A tryptophan on a β-strand marks the site explored here, on a DUF2493 domain-containing protein from Bacteroidota. The binder is a nanobody, and its residues, like the target's, are numbered sequentially along the chain shown. All structures and binding outcomes below come from computation, and none has been measured.

Target sequence: MINKVIIAGGRDFNDYELLNKEASLFLSEIENGDAVQIVSGGAKGVDSMGERFAEENSLDVIVFPADWTKYGRAAGPKRNAQMAEYATHLLSFWDGKSRGTKSMISLAKKNKIEVKIVAI

Starting nanobody: QVQLVESGGGLVQAGGSLRLSCAASGFTSEFLNMYWYRQAPGKEREWVAAIATSTGYTRYADSVKGRFTISRDNAKNTVYLQMNSLKPEDTAVYYCNVLTYDPSLDIESYWGQGTQVTVSA

The predicted pose of the binder on its target:
């Protein structure tokens, strides 16, 4: 079984030490011995730091980029829906207000994947 | 059953200080964020400060930065707002707001009844 873990949050969050700690903890709570792949939306902030976390921990990463040219304002939501359909887990860093992050959480819940919310 | 009770409001002269408390009880869901909002007469409710309960991160509205401090006592499920250098424009009803998460209940938002702060010139 492969654990496909979305790491998601705002574009303006830049605390890598916190992300590293929380991601390490979340992965340790998942079934040990199973492979882990980090799933990224390719944006700045949390997405980029999640990709860095994967690189530093020698974890596979898959990026779902938003096609702003083709889809305009719908690109982000469309990309998030694709990630929620693909992944098995969501680790989200949420300030309780970001609509984009709330939408990612809602999509994850709709797809019945496991969700952890780190309040920031 | 769940309850948020604010206290600590009152009348104070400009330049003075007050400490507000918000005690949470009856909750079984995980607290994500706790907030202070305020509403002055004739105005919309506005956000004042936030604390992320698991990480301890704090944030403030520009109008209160450097004067107000939000803090939390994890053992008592209580959040505080220390308000220093109070100004007449800080006069408002102050509300505690809690954001929670539970896999069954999803994201929920709860409000206290508010406590009046009046700052005289």
């Amino acid at each position: 079984m492969i654990n496909k873990v979305i790491i998601a949050g705002g574009r303006d969050f830049n605390d890598y030490e916190l992300l590293n700690k929380e991601a390490s903890l979340f992965l340790s709570e998942i079934e040990n011995g199973d492979a882990v792949q980090i799933v990224s939306g390719g944006a700045k902030g949390v997405d980029s730091m999640g990709e860095r976390f994967a690189e530093e921990n020698s974890l596979d990463v898959i990026v779902f980029p938003a096609d702003w040219t083709k889809y305009g304002r719908a690109a982000g939501p469309k990309r998030n829906a694709q990630m929620a359909e693909y992944a098995t887990h969501l680790l989200s860093f949420w300030d309780g207000k970001s609509r984009g992050t709330k939408s990612m959480i809602s999509l994850a819940k709709k797809n019945k994947i496991e969700v952890k919310i780190v309040a920031i | 059953q769940v309850q948020l009770v604010e206290s600590g409001g009152g009348l104070v002269q400009a330049g003075g200080s007050l400490r507000l408390s918000c005690a949470a009880s009856g909750f079984t869901s995980e607290f994500l964020n706790m907030y202070w909002y305020r509403q002055a007469p004739g105005k919309e409710r506005e956000w004042v400060a936030a604390i992320a309960t698991s990480t301890g991160y704090t944030r403030y509205a520009d109008s209160v930065k450097g004067r107000f401090t939000i803090s939390r006592d994890n053992a008592k499920n209580t959040v505080y707002l220390q308000m220093n250098s109070l100004k007449p424009e800080d006069t408002a009803v102050y509300y505690c707001n809690v954001l929670t998460y539970d896999p069954s209940l999803d994201i929920e938002s709860y409000w206290g009844q508010g406590t009046q702060v009046t700052v005289s010139a």

That tryptophan is the target's W94, and the nanobody's L32, L99 and I107 begin in contact with it. Each trial makes substitutions in the nanobody and is compared with the reference, the best design so far, initially the starting sequence.

## Trial 1

What does Y35W/Y57F/L99A do? In CDR1, Y35 hydrogen-bonds to the target's D95 backbone and touches K97. In CDR2, Y57 lies against the target's F13, D15, L18 and I120 and hydrogen-bonds to D15. In CDR3, L99 meets the target's W94 and G96.

Predicted affinity is far lower, with no reliable binding pose. Losing both tyrosine hydroxyls and shortening the leucine may remove polar and nonpolar contacts together.

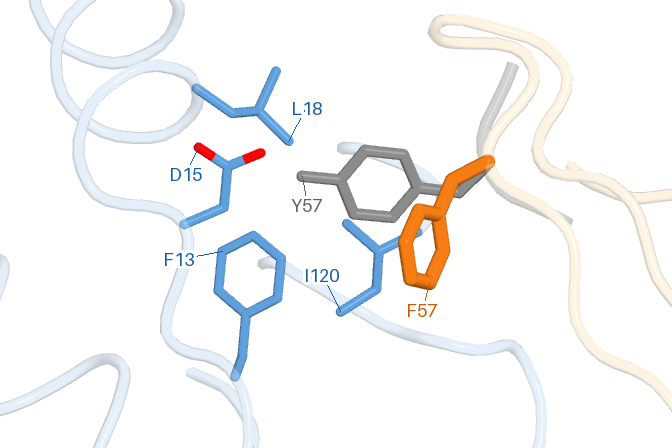
Y57F is overlaid on the reference pose near target F13, D15, L18 and I120, with the old side chain gray, the new one orange and target residues blue. Here and below, any dashes link polar atoms that lie close in one sampled model; the text follows the consensus of the predictions, so the two can differ.

## Trial 2

How does L32K/Y57L/Y101I fare? L32 in CDR1 rests on the target's W94 and I117, and Y57 bonds to its D15. Y101 in CDR3 touches the target's I117 and hydrogen-bonds to K109.

The calculation strongly disfavors it and cannot place the nanobody with confidence. A lysine charge against a nonpolar surface is one plausible cost, and neither tyrosine replacement can make a side-chain hydrogen bond.

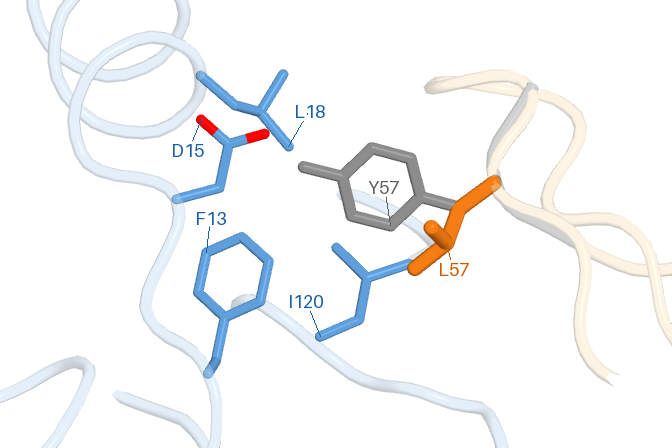
Y57L is overlaid on the reference pose beside target F13, D15, L18 and I120.

## Trial 3

What about L32R/T55I/Y57G? L32 covers the target's W94 and I117, and Y57 the patch around its D15. T55 in CDR2 touches the target's L18 and bonds to the A119 backbone.

This is a much poorer predicted binder, with no dependable pose. Arginine may suit the hydrophobic surface no better than lysine, while glycine removes the whole side chain at 57.

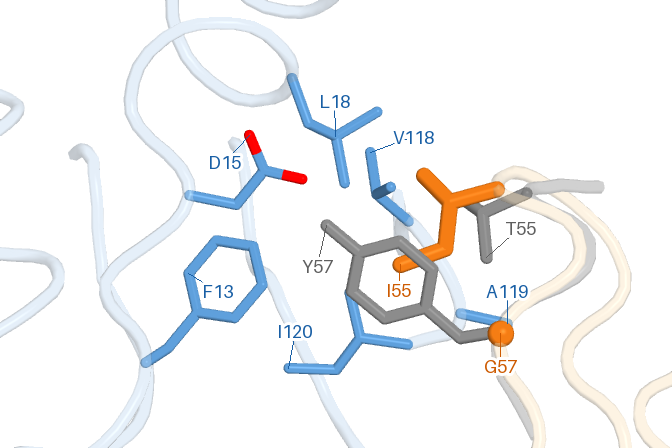
T55I and Y57G appear on the reference pose with target F13, D15, L18 and V118 to I120.

## Trial 4

What follows from Y57A/Y101F/P103G? Y57 bonds to the target's D15, while Y101 and the backbone of P103, also in CDR3, bond to its K109.

Predicted affinity falls sharply, and the pose is uncertain. Alanine gives up the ring at 57, and trading rigid proline for glycine may loosen CDR3, but their effects cannot be separated from that of Y101F.

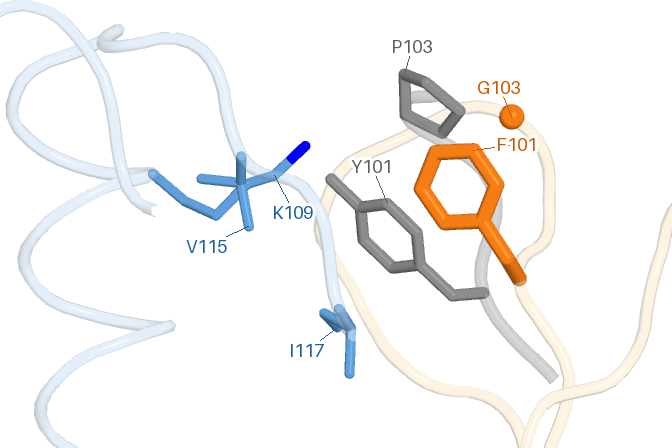
Y101F and P103G appear on the reference pose with target K109, V115 and I117.

## Trial 5

How does Y57S/Y101D/D106G compare? Y57 sits against the target's F13, D15, L18 and I120. Y101 and its CDR3 neighbor D106 both contact the target's K109.

It is heavily disfavored by the calculation, which finds no convincing pose. Aspartate at 101 could in principle pair with lysine, but small polar groups probably replace little of the two rings' packing.

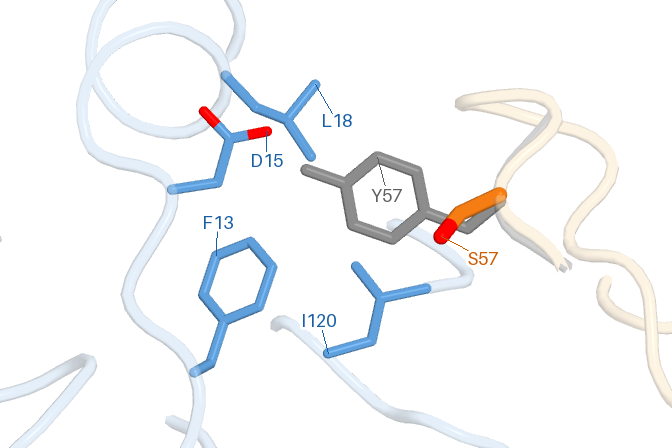
Y57S is set on the reference pose among target F13, D15, L18 and I120.

## Trial 6

What happens with N33D/T53V/Y101W? N33 in CDR1 bonds to the target's I120 backbone, T53 in CDR2 grazes A119, and Y101 spans the target's K109 and I117.

The variant is a far poorer predicted binder, and its contacts are unresolved. I120 ends the target chain as shown, so aspartate might be repelled by the terminal carboxylate. Tryptophan might also crowd its neighbors.

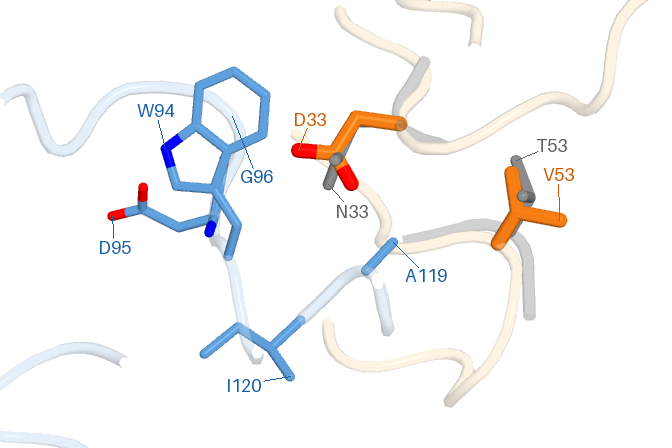
N33D and T53V are set on the reference pose near target W94, D95, G96, A119 and I120.

## Trial 7

Does T53S/S54K/Y101H change the prediction? In CDR2, T53 and S54 only brush the target's A119, whereas Y101 contacts its K109 and I117.

Predicted affinity is much lower, with no trustworthy pose. A long, charged lysine may fit poorly beside the target's strand, and histidine offers less nonpolar surface than tyrosine.

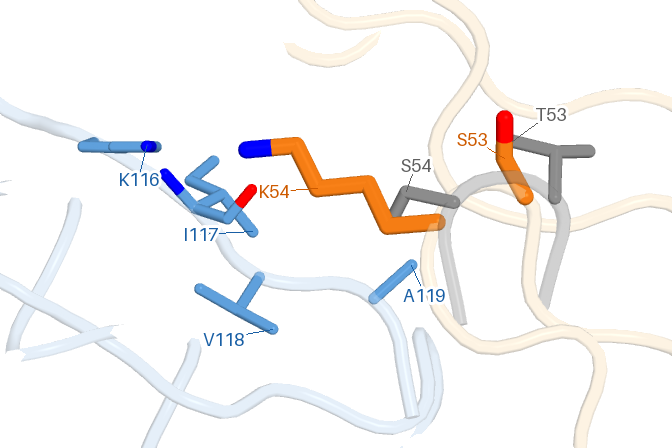
S54K and T53S are overlaid on the reference pose along target K116 to A119.

## Trial 8

Where does N33Y/A52G/R59T lead? N33 bonds to the target's I120 backbone. In CDR2, A52 nestles against the target's A119 and I120, and R59 bonds to its D95 backbone.

The calculation disfavors it by a wide margin and leaves the pose in doubt. Losing alanine's methyl group or arginine's reach could be responsible, so this says little about tyrosine at 33 by itself.

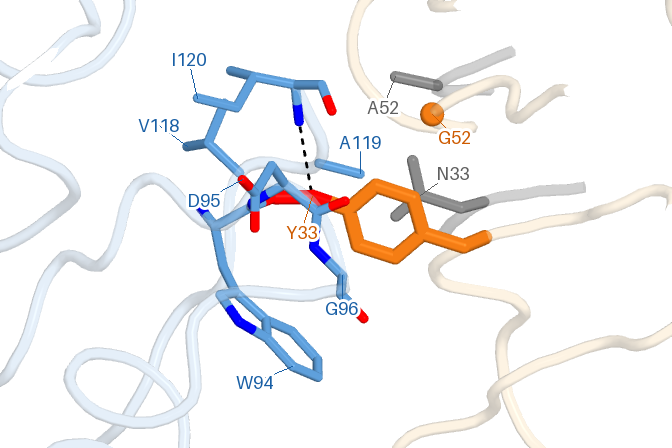
N33Y and A52G are shown with target W94 to G96 and V118 to I120.

## Trial 9

What is the effect of Y57I/Y101G/P103R? Y57 occupies the patch around the target's D15, while Y101 and the P103 backbone hold its K109.

A much poorer predicted binder results, without a settled pose. Glycine probably leaves the target's I117 less covered, and arginine may bring positive charge too near K109.

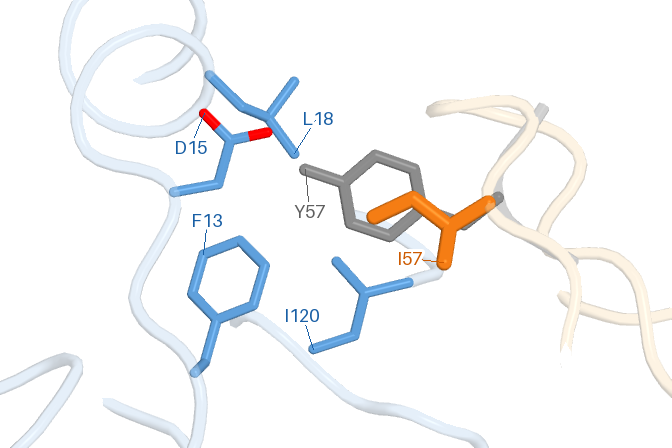
Y57I appears on the reference pose with target F13, D15, L18 and I120.

## Trial 10

How is Y35F/R59K/D106L received? Y35 and R59 both hydrogen-bond to the target's D95 backbone, and D106 lies against its K109.

Predicted affinity drops steeply, and no pose is reliable. Even conservative substitutions can alter hydrogen bonding: phenylalanine lacks the hydroxyl, and lysine the guanidinium group. Leucine also removes a charge that may complement the target's K109.

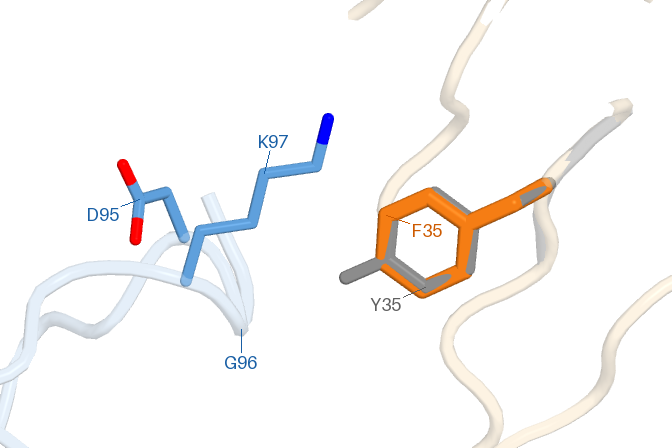
Y35F is set on the reference pose beside target D95, G96 and K97.

## Trial 11

What comes of L99I/Y101F/S104D, all in CDR3? L99 touches the target's W94 and G96, Y101 touches its K109 and I117, and S104 has no lasting contact.

This too is strongly disfavored by the calculation, with no clear pose, so the starting design remains the reference. Isoleucine branches nearer the backbone and may fit the tryptophan less well, though the lost hydroxyl or added charge could also matter.

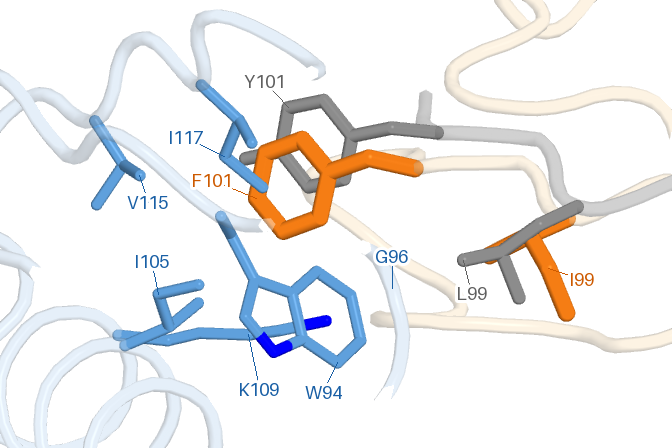
Y101F and L99I are shown with target W94, G96, I105, K109, V115 and I117.

## Trial 12

How does N33F/T55S/Y57V fare? N33 bonds to the target's I120 backbone, T55 contacts its L18 and A119, and Y57 lies against its F13, D15, L18 and I120.

It is a better predicted binder and becomes the reference, carrying all three substitutions forward. F33 lies against the target's W94, D95, G96 and A119. S55 forms a backbone-to-backbone hydrogen bond with A119 and touches I120, while the nanobody's S54 gains contact with the target's V118 and A119. V57 only skims I120. The nanobody's Y35 and framework W47 leave the target's K97, and Y35 loses its bond to D95.

Aromatic packing and a closer fit of CDR2 along the strand probably outweigh the losses, although no substitution can be credited alone.

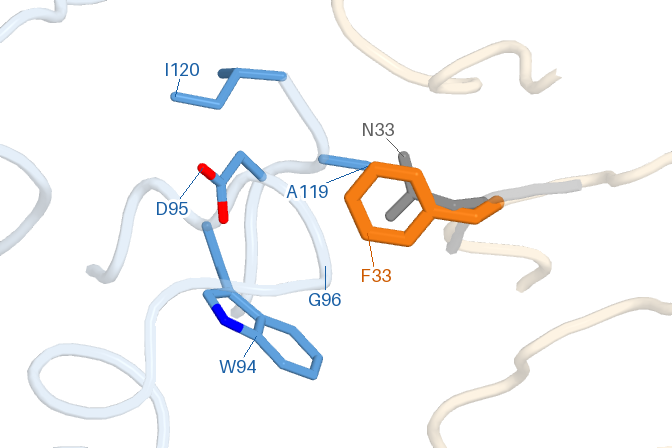
N33F is shown among target W94, D95, G96, A119 and I120.

## Trial 13

What does Y101F/S104L/L105V do to this reference? Y101 now rests on the target's V115 and I117, while S104 and L105 in CDR3 make no consistent contact.

Predicted affinity is lower, and the reference stands. F101 keeps the same target partners and adds K109, and L104 and V105 still have none. A close approach between the positive charges of nanobody R59 and target K97 disappears. These contacts do not explain the decline, which might instead reflect a change in the loop's preferred shape.

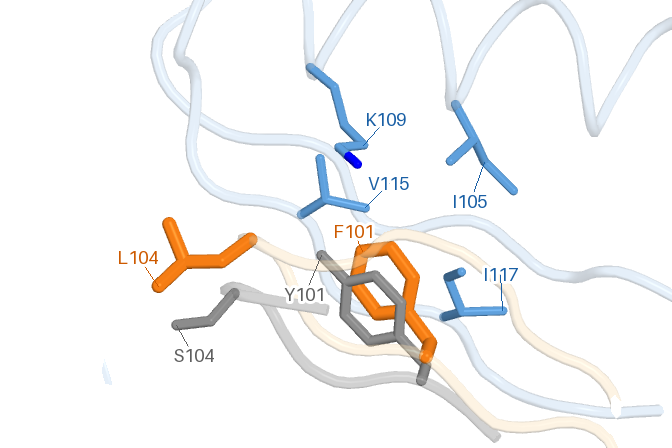
Y101F and S104L are shown with target I105, K109, V115 and I117.

## Trial 14

And what of E30K/V57I/Y101F? E30 in CDR1 grazes the target's I117, V57 skims its I120, and Y101 covers its V115 and I117.

The calculation favors this design, which becomes the reference with all three substitutions. I57 sits more fully against I120, F101 retains V115 and I117, and K30 has no regular target partner. Nanobody R59 is again clear of target K97.

Isoleucine's extra carbon plausibly improves the fit, though the charge reversal at 30 may contribute. Y101F and the separation of like charges also occur in trial 13, so neither guarantees a gain.

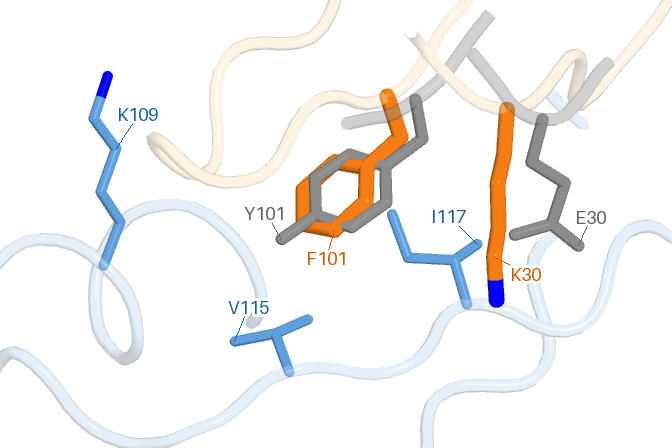
Y101F and E30K are shown with target K109, V115 and I117.

## Trial 15

How does L32I/Y35W/S54R compare? L32 rests on the target's W94 and I117, and Y35 now just reaches its G96. S54 lies along the target's V118 and A119, bonding to the A119 backbone.

It is a far poorer predicted binder, with no credible pose, and the reference is kept. Arginine may be too large for serine's place, consistent with the lysine variant in trial 7. Altered branching at 32 or bulk at 35 could add to the cost.

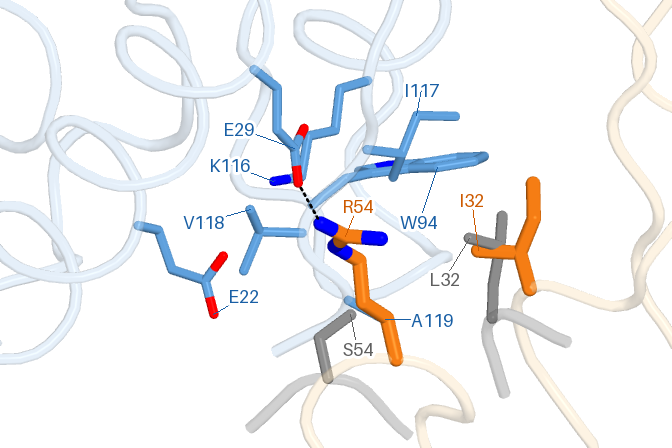
S54R and L32I are shown with target E22, E29, W94 and K116 to A119.

## Trial 16

What happens with F33T/I57Y/L105E? F33 contacts the target's W94, D95, G96 and A119, I57 meets its I120, and L105 lightly touches its K109.

Predicted affinity is far lower and the pose is unresolved, so the reference is unchanged. Threonine probably cannot fill the space the phenyl ring leaves. Tyrosine at 57, accommodated in the starting design, may no longer fit, and the glutamate's effect is unknown.

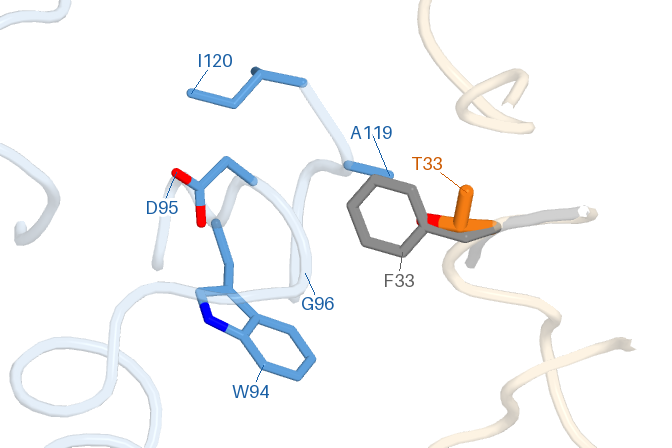
F33T is overlaid on the reference pose near target W94, D95, G96, A119 and I120.

## What does this target want from a binder?

The best design overall comes from trial 14 and carries E30K/N33F/T55S/Y57I/Y101F. Its predicted affinity is far higher than the starting design's, and its interface is modelled with moderate confidence.

Final nanobody: QVQLVESGGGLVQAGGSLRLSCAASGFTSKFLFMYWYRQAPGKEREWVAAIATSSGITRYADSVKGRFTISRDNAKNTVYLQMNSLKPEDTAVYYCNVLTFDPSLDIESYWGQGTQVTVSA

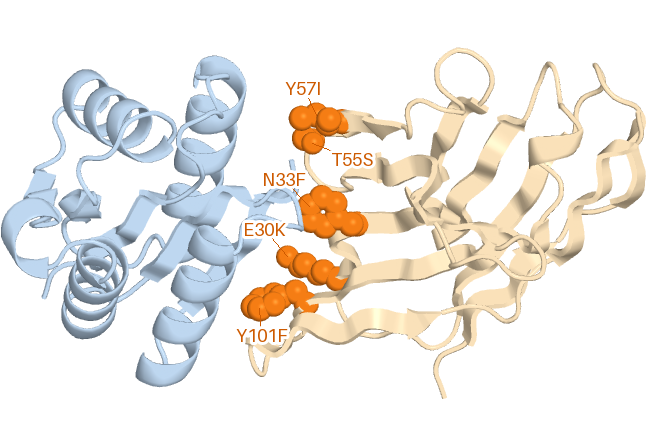
The whole final complex shows the target in pale blue and the nanobody in pale orange, with side chains that differ from the start as orange spheres.

The predictions favor a nonpolar cover for the target's W94, supplied by the nanobody's L32, F33, L99 and I107. L32 and an aromatic ring at 101 extend that cover to the target's I117, and the ring also reaches V115, needing no hydroxyl in the final setting. At the edge, the nanobody's acidic D106 meets the target's K109.

Along the target's V118 to I120, they favor small CDR2 side chains: A52 for close packing, and S54 and S55 for hydrogen bonds to the A119 backbone. The nanobody's aliphatic I57 rests on I120, and its R59 bonds to that residue's backbone.

The predictions argue against positive charge at 32, long basic side chains at 54, tryptophan at 35, replacing leucine at 99, and giving up the six-membered ring at 101 or, once present, at 33. Even CDR3 positions with little contact, such as 104 and 105, may not be free to vary. Every trial changes three residues together, so these preferences are inferred from combinations, and a substitution present in a disfavored set can still belong in a favored one.